The surface that the binder covers lies on a winged helix-turn-helix domain-containing protein from Burkholderia. It is mostly helical, with a few loop residues at its edges. Arginine and lysine give it much positive charge, while alanine, valine and threonine offer small, less polar patches between them. The binder is a 91-residue helical minibinder. Both the structures and the outcomes described here are computed, not measured.

Target sequence: MIQIGTLSVDFEQRDIRRQGASLRIGARALDILEVLHRASGSVVSKDDIMDAVWPGLIVEENRLQVHVATLRKALGTSRDLIKTVPGRGYLLVACASPGHRLDQ
Starting binder sequence: SEYLAIAESLFSEAELEMLRSMYEELKDMSPEEIREAVKGMGLSDEALEDFGIYLGFLVLDREEKGEDPSKYRKVLRVVFRVEDEQEAAQQ

Structure prediction before any mutation:
């Protein structure tokens, strides 16, 4: 489990929780969150996100936008951790709590 | 479908009914009529985003079922355009 704002996330087990309660946001939203998380605060272009989440498919930008909006809603008061960088893509503000992953 | 279950987990029953009522009001309008109506509602950025999420999951649900999503998609595209315009105006 890692902490991303108000969410506790386990990307390997595909488990996401808020305040200990399981949260349902969908597989694509979780895939997007993982892409942004692995970029460590760097901007990920819309095309790169779509290639990672929907490989080999051409999908409308609205599909990406729906799932990003879903992530922001799940983050609640931490919604600003996901930033839209106009003309470039999205980033997730890097969470600096390396000591909190007890016994990493 | 999975998408309807996600929407039910994200929104209260009261919120879902309000969002459905908003869609029903707009669904038969032209895109420009929808744009004017949505702007006239005076929605916060969050409320507009919630409407986009709701419509987006209904589009995805209809696509998965092989049903026609075009009325939902029409409204969704306008809602996202208005959202983008509202964010730009706050710069």
């Amino acid at each position: 489990m890692i902490q991303i704002g108000t969410l506790s996330v386990d990307f390997e087990q595909r488990d996401i929780r808020r305040q200990g309660a399981s949260l349902r946001i969908g597989a694509r939203a979780l895939d997007i969150l993982e892409v942004l998380h692995r970029a460590s605060g760097s901007v990920v272009s819309k095309d790169d996100i779509m290639d990672a989440v929907w490989p080999g498919l051409i999908v409308e930008e609205n599909r990406l936008q729906v799932h990003v909006a879903t992530l922001r809603k799940a983050l609640g008061t931490s919604r600003d951790l996901i930033k839209t960088v106009p003309g470039r893509g999205y980033l997730l503000v890097a969470c600096a709590s390396p000591g909190h992953r007890l016994d990493q | 479908s999975e998408y309807l279950a996600i929407a039910e987990s994200l929104f209260s029953e009261a919120e879902l009914e309000m969002l459905r009522s908003m869609y029903e009001e707009l669904k038969d309008m032209s895109p420009e009529e929808i744009r004017e109506a949505v702007k006239g509602m005076g929605l916060s950025d969050e409320a507009l985003e919630d409407f986009g999420i709701y419509l987006g999951f209904l589009v995805l649900d209809r696509e998965e079922k092989g049903e026609d999503p075009s009325k939902y998609r029409k409204v969704l595209r306008v809602v996202f355009r208005v959202e983008d315009e509202q964010e730009a105006a706050q710069q």

In the starting design, three binder helices share the contact. On helix 1, Ile6 rests on the target's Arg24, Ile25 and Gly26, the side chain of Ser9 hydrogen-bonds to the backbone of the target's Arg24, and Leu10 covers the target's Lys73, as does Phe11 in the following loop. On helix 4, Glu49 and Asp50 form salt bridges with the target's Arg79 and Lys73, Ile53 and Phe57 sit over its Ala69–Thr70 stretch, and Leu60 and Glu63 meet its Arg63. On helix 5, Arg77 pairs with the target's Glu60, and Phe80 covers its Asn62, Gln65 and Val66. This is the first running best.

The first design combines S9E on helix 1 with F80W on helix 5, altering the hydrogen bond to the target's Arg24 and the aromatic contact with its Asn62, Gln65 and Val66. The pair is computed to be strongly unfavorable, and the starting design stays the running best. The model finds no reliable placement for the complex, so the contacts cannot say which substitution is at fault.

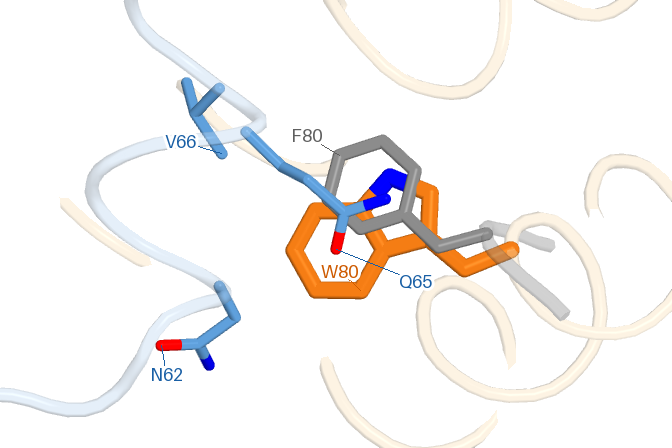
Close-up of F80W near the target's Asn62, Gln65 and Val66, with the old side chain in gray, the new one in orange and target residues in blue. Throughout, dashed lines are the polar contacts of just the one model drawn; the text counts only contacts that most of the models share.

Next come I6A, L10I and E49D. Ile6 covers the target's Arg24, Ile25 and Gly26; Leu10 lies on its Lys73; Glu49 touches its Ala69 and pairs with its Arg79. Together the substitutions are computed to be strongly unfavorable, and none is kept. Ile10 still covers Lys73 and Asp49 still pairs with Arg79, but Ala6 retains only a slight contact with Arg24. The smaller alanine side chain probably contributes to the loss.

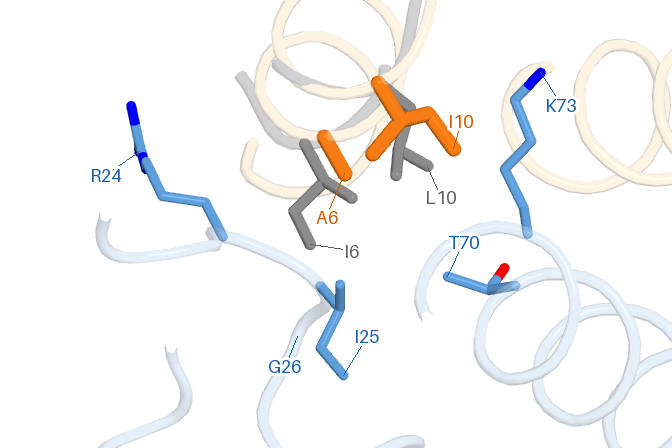
Close-up of I6A and L10I near the target's Arg24, Ile25, Gly26, Thr70 and Lys73.

Another design carries A5Q, F57Y and E63D. Ala5 only grazes the target's Arg24, Phe57 packs against its Thr70, and Glu63 forms a salt bridge with its Arg63. This set is computed to be unfavorable, leaving the running best unchanged. Yet Gln5 gains a hydrogen bond to Arg24, Tyr57 reaches Val66 and hydrogen-bonds to Thr70, and Asp63 keeps its salt bridge. The contacts do not explain the result.

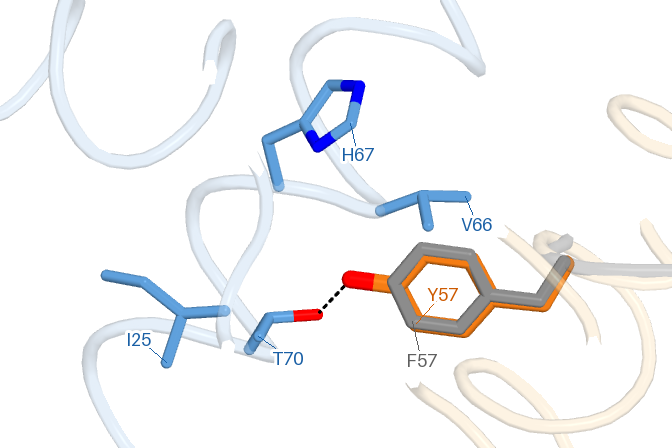
Close-up of F57Y near the target's Ile25, Val66, His67 and Thr70.

The design with A5E and E49V puts a charge on helix 1 beside the target's Arg24 and removes one on helix 4, where Glu49 contacts the target's Ala69 and Arg79. It is computed to be unfavorable and is set aside. Glu5 does form a salt bridge with Arg24, but Val49 only brushes Ala69 and cannot pair with Arg79. Losing that charge pair may outweigh the new one.

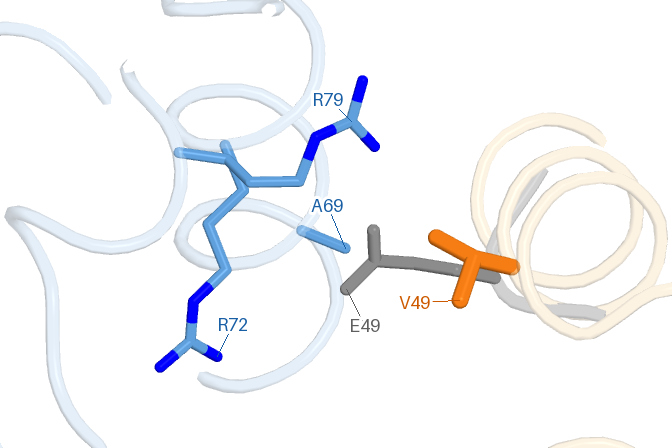
Close-up of E49V near the target's Ala69, Arg72 and Arg79.

E2L, L60I and E63Q are then made together. Glu2 has no steady target contact, whereas Leu60 covers the target's Arg63 and Glu63 pairs with it. The combination is computed to be unfavorable, so the starting design remains the running best. Leu2 finds no partner, Ile60 still lies on Arg63, and Gln63 replaces the salt bridge with a hydrogen bond. Elsewhere Asp50 packs on Lys73 and Phe57 on Val66. Loss of charge at position 63 is a possible cause, though not an isolated one.

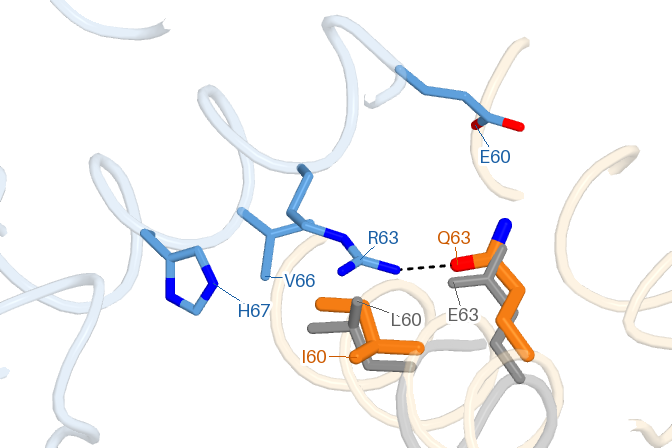
Close-up of L60I and E63Q near the target's Glu60, Arg63, Val66 and His67.

I53Y and R77Y follow. Ile53, on helix 4, packs against the target's Ala69, Thr70 and Lys73; Arg77, on helix 5, forms a salt bridge with its Glu60. The pair is computed to be strongly unfavorable and is not carried forward. No dependable complex is predicted. Tyrosine is bulkier and more polar than isoleucine, and it cannot replace arginine's positive charge, so either change could plausibly hurt.

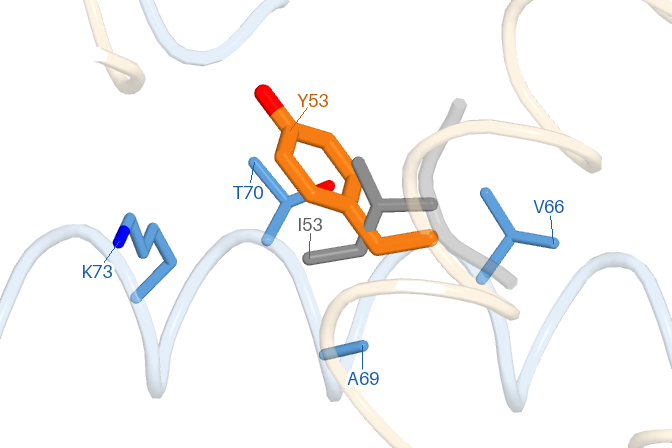
Close-up of I53Y near the target's Val66, Ala69, Thr70 and Lys73.

On helix 5, R73K and F80P are combined. Arg73 makes a marginal contact with the target's Glu60, while Phe80 packs on its Asn62, Gln65 and Val66. The design is computed to be strongly unfavorable, and the running best stands. Lys73 gains a salt bridge with Glu60, but Pro80 has no steady contact. The binder shifts: Phe57 gains Val66, while Ile6 loses Arg24, Ile53 loses Thr70 and Arg77 loses Glu60. Removing the aromatic ring at position 80 is a likely contributor.

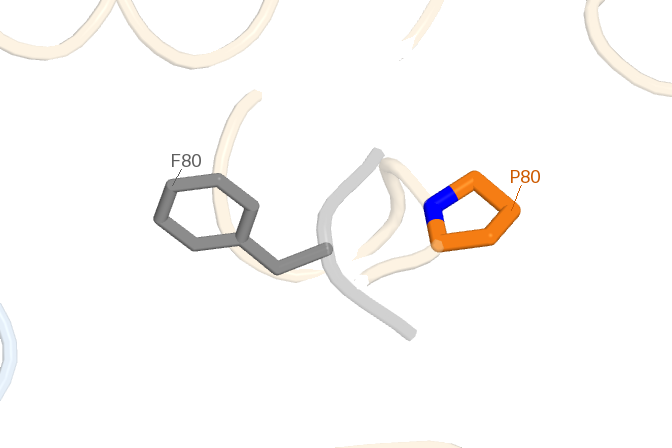
Close-up of F80P with the old binder laid onto the new pose, where no target residue is close enough to be drawn.

A further helix 5 design has R73Q, F80W and E83Y. Here Arg73 grazes the target's Glu60, Phe80 covers its Asn62, Gln65 and Val66, and Glu83 lightly touches its Gln65. The trio is computed to be favorable and becomes the running best. Trp80 keeps the old contacts and adds Ala69, Tyr83 lightly touches Gln65 and Arg72, and Glu46 now packs on Arg79; Gln73 has no steady contact. Tryptophan's larger aromatic surface may help, but the three effects are not separated.

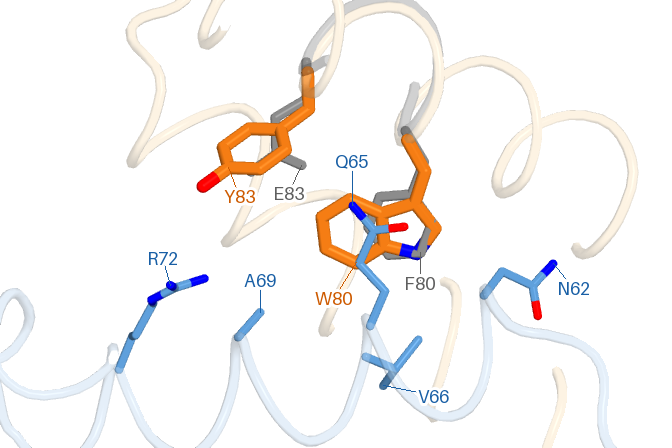
Close-up of F80W and E83Y near the target's Asn62, Gln65, Val66, Ala69 and Arg72.

With Trp80 in place, I53Y returns alongside W80Y. Ile53 still packs on the target's Ala69, Thr70 and Lys73, and Trp80 on its Asn62, Gln65, Val66 and Ala69. This pair is computed to be strongly unfavorable, so neither substitution is kept. Again the complex has no trustworthy placement. Both positions gain a polar hydroxyl where a nonpolar or larger aromatic side chain had packed, which may be the difficulty.

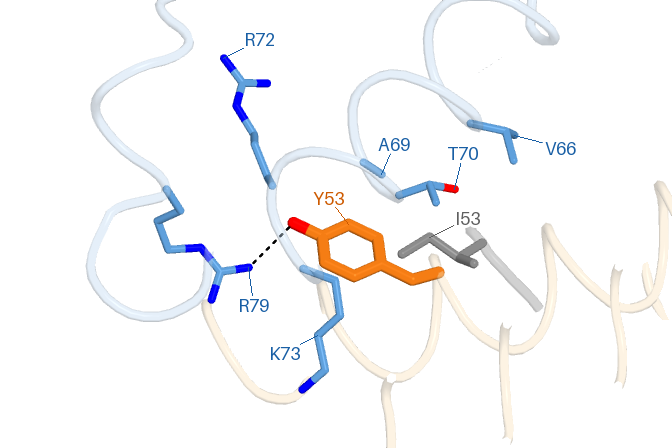
Close-up of I53Y near the target's Val66, Ala69, Thr70, Arg72, Lys73 and Arg79.

The next substitutions are I6P, E46T and E63Q. Ile6 covers the target's Arg24, Ile25 and Gly26, Glu46 packs on and pairs with its Arg79, and Glu63 pairs with its Arg63. Together they are computed to be strongly unfavorable, and the running best is retained. No contacts can be assigned with confidence. Two negative charges facing arginines are lost, a plausible though unproven cause.

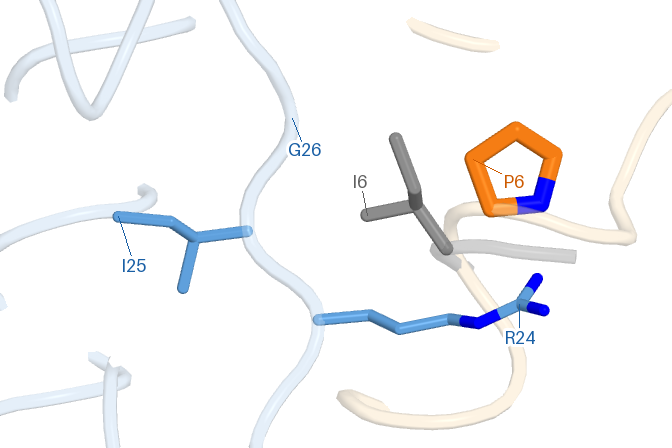
Close-up of I6P, laid onto the earlier design's pose, near the target's Arg24, Ile25 and Gly26.

A5V, S9P and E87T come next. Ala5 skims the target's Arg24, the Ser9 side chain hydrogen-bonds to that residue's backbone, and Glu87 has no steady contact. The set is computed to be unfavorable and is dropped. Val5 adds little, Thr87 remains without a partner, and Pro9 makes no steady contact; Ile6 also loses Gly26. Proline has no hydroxyl to replace serine's hydrogen bond, which probably matters.

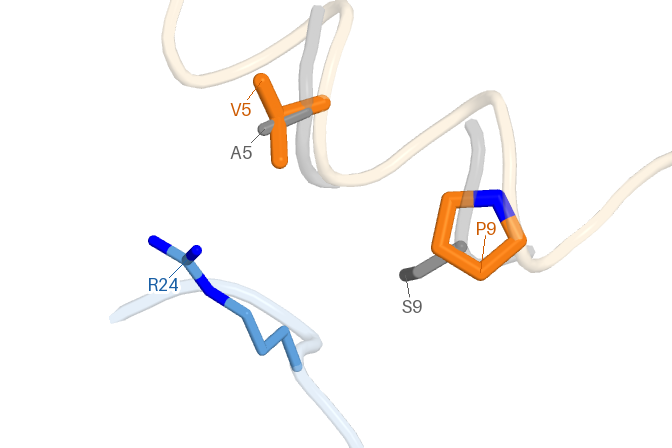
Close-up of S9P and A5V near the target's Arg24.

In another design, L10K, E49F and G52W change helices 1 and 4. Leu10 lightly contacts the target's Arg24, Thr70 and Lys73, Glu49 touches its Ala69 and pairs with its Arg72 and Arg79, and Gly52 grazes its Val66. The result is computed to be strongly unfavorable, and nothing is carried over. The predicted complex is unreliable. Placing a positive lysine near Arg24 and Lys73 while removing Glu49's negative charge is a likely electrostatic mismatch.

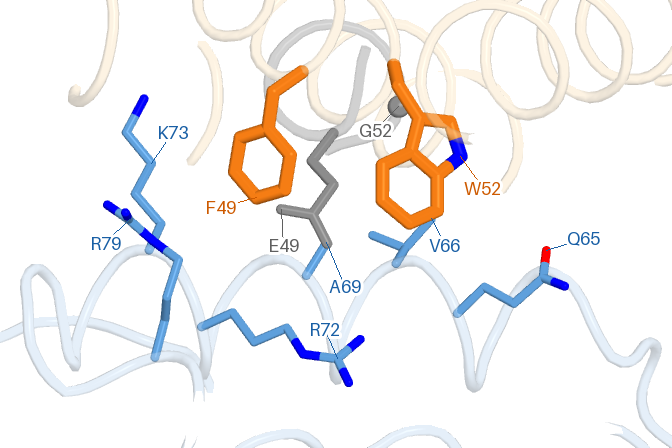
Close-up of E49F and G52W near the target's Gln65, Val66, Ala69, Arg72, Lys73 and Arg79.

S9W, D50L and L60W are tested together. Ser9 hydrogen-bonds to the backbone of the target's Arg24, Asp50 packs on and pairs with its Lys73, and Leu60 covers its Arg63. The design is computed to be strongly unfavorable; the running best does not change. Trp9 and Leu50 have no steady contacts, and Trp60 moves to His67. The binder shifts, with Ile6 losing Gly26 and Glu46 losing Arg79. Leucine cannot replace aspartate's charge opposite Lys73, one probable factor.

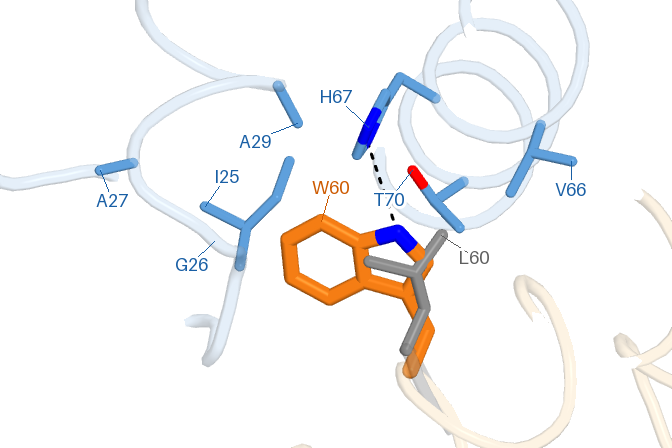
Close-up of L60W, with the old binder laid onto the new pose, near the target's Ile25, Gly26, Ala27, Ala29, Val66, His67 and Thr70.

F11L, L76Q and Y83P alter the loop and helix 5. Phe11 packs on the target's Lys73, Leu76 skims its Asn62 and Val66, and Tyr83 lightly touches its Gln65 and Arg72. This combination is computed to be strongly unfavorable and is discarded. Leu11 only grazes Lys73, Gln76 is little changed, and Pro83 loses its contacts. Leu10 gains Thr70 and Ala74, but Glu46 loses its packing on Arg79, Ile53 loses Thr70 and Asp84 loses a hydrogen bond to Gln65. Removing two aromatic side chains may contribute.

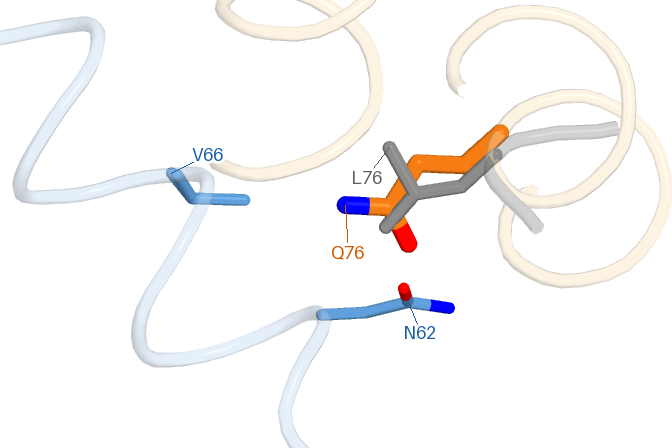
Close-up of L76Q near the target's Asn62 and Val66.

S9E reappears, now with E87V. Ser9 hydrogen-bonds to the backbone of the target's Arg24, and Glu87 has no steady contact. The pair is computed to be favorable and becomes the running best. Glu9 keeps the hydrogen bond, packs on Arg24 and adds a salt bridge with it; Val87 remains without a partner. Gln73 gains a hydrogen bond to Arg63, while Ile6 loses Gly26 and Leu60 its packing on Arg63. Opposite charges at position 9 and Arg24 offer a likely reason.

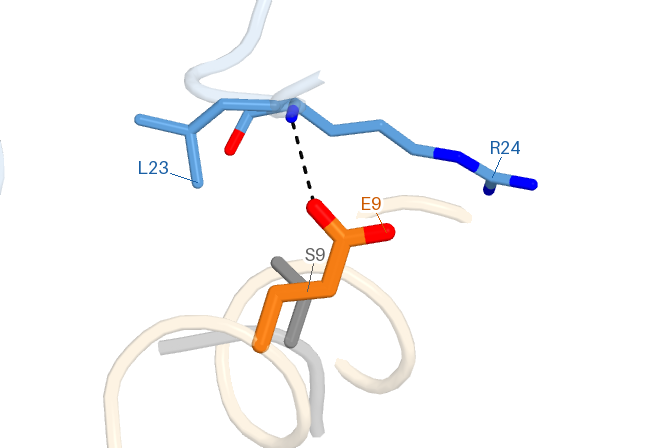
Close-up of S9E near the target's Leu23 and Arg24.

E49I, F57I and L60F all lie on helix 4. Glu49 touches the target's Ala69 and pairs with its Arg72 and Arg79, Phe57 covers its Val66 and Thr70, and Leu60 grazes its Arg63, Val66 and His67. The trio is computed to be unfavorable, so the running best stays. Phe60 packs more fully on its three neighbors and Glu9 gains Leu23, but Ile49 and Ile57 keep only slight contacts. Glu9 loses its salt bridge with Arg24, Glu46 its packing on Arg79, and Ile53 Thr70. Lost charge at position 49 is a plausible contributor.

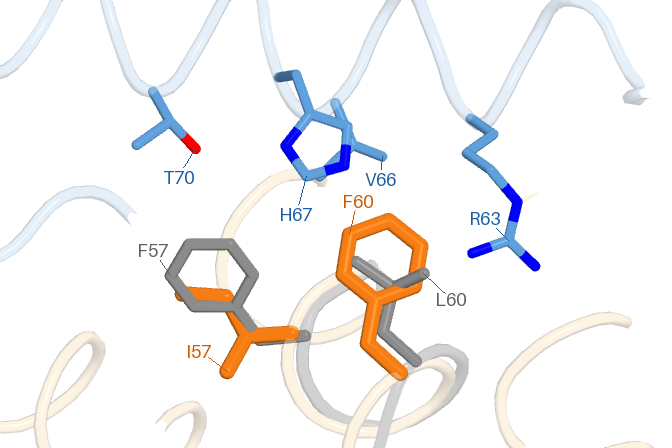
Close-up of L60F and F57I near the target's Arg63, Val66, His67 and Thr70.

L58N and R62L, on helix 4, are joined by W80F on helix 5. Leu58 and Arg62 have no steady target contact; Trp80 covers the target's Asn62, Gln65, Val66 and Ala69. The design is computed to be favorable and becomes the running best. Asn58 and Leu62 still touch nothing steadily, and Phe80 keeps all but Ala69. Leu10 gains Ala74, while Gln73 loses a hydrogen bond to Glu60. The contacts do not explain the gain.

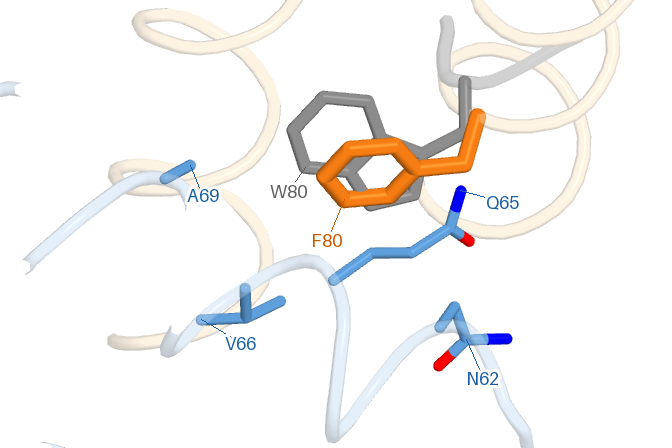
Close-up of W80F near the target's Asn62, Gln65, Val66 and Ala69.

This is the overall best design, and relative to the start it is computed to be strongly favorable. It differs by S9E, L58N, R62L, R73Q, E83Y and E87V, with Phe80 restored.

Final binder sequence: SEYLAIAEELFSEAELEMLRSMYEELKDMSPEEIREAVKGMGLSDEALEDFGIYLGFNVLDLEEKGEDPSKYQKVLRVVFRVYDEQVAAQQ

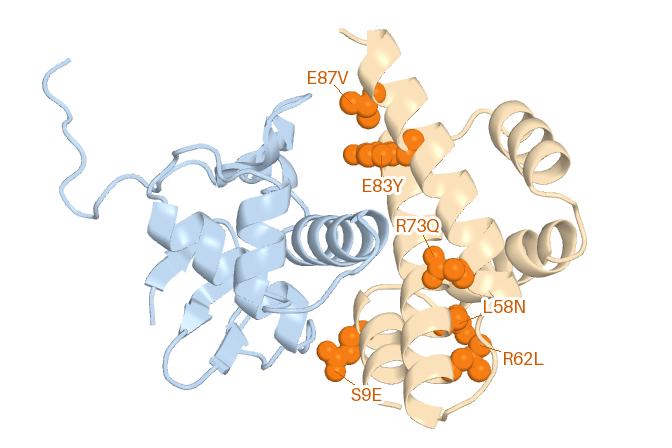
The whole final complex, with the target in pale blue, the binder in pale orange and the side chains that differ from the start as orange spheres.

The predictions favor a binder that sets negative charge against this target's basic residues and nonpolar side chains over the patches between. Binder Glu49 faces the target's Arg72 and Arg79, and valine, isoleucine or phenylalanine there appears only in unfavorable designs. Glu46, Asp50 and Glu63 likewise suit Arg79, Lys73 and Arg63, although their replacements were never tested alone. At position 9, glutamate can pair with Arg24, but its benefit depends on the accompanying changes; proline and tryptophan lose the hydrogen bond.

For packing, the predictions favor isoleucine at positions 6 and 53 and phenylalanine at 57. Tyrosine at 53 is best avoided, having failed with two different partners. Position 80 wants a large nonpolar aromatic: phenylalanine and tryptophan both occur in favorable designs, while proline and tyrosine occur only in unfavorable ones. Leucine at 60 is the safest choice, since even a phenylalanine with fuller contact came in an unfavorable set. Arg77 suits the target's Glu60, the one acidic residue in this site. Above all, added contacts alone do not ensure a better prediction, and substitutions made together leave their separate effects uncertain.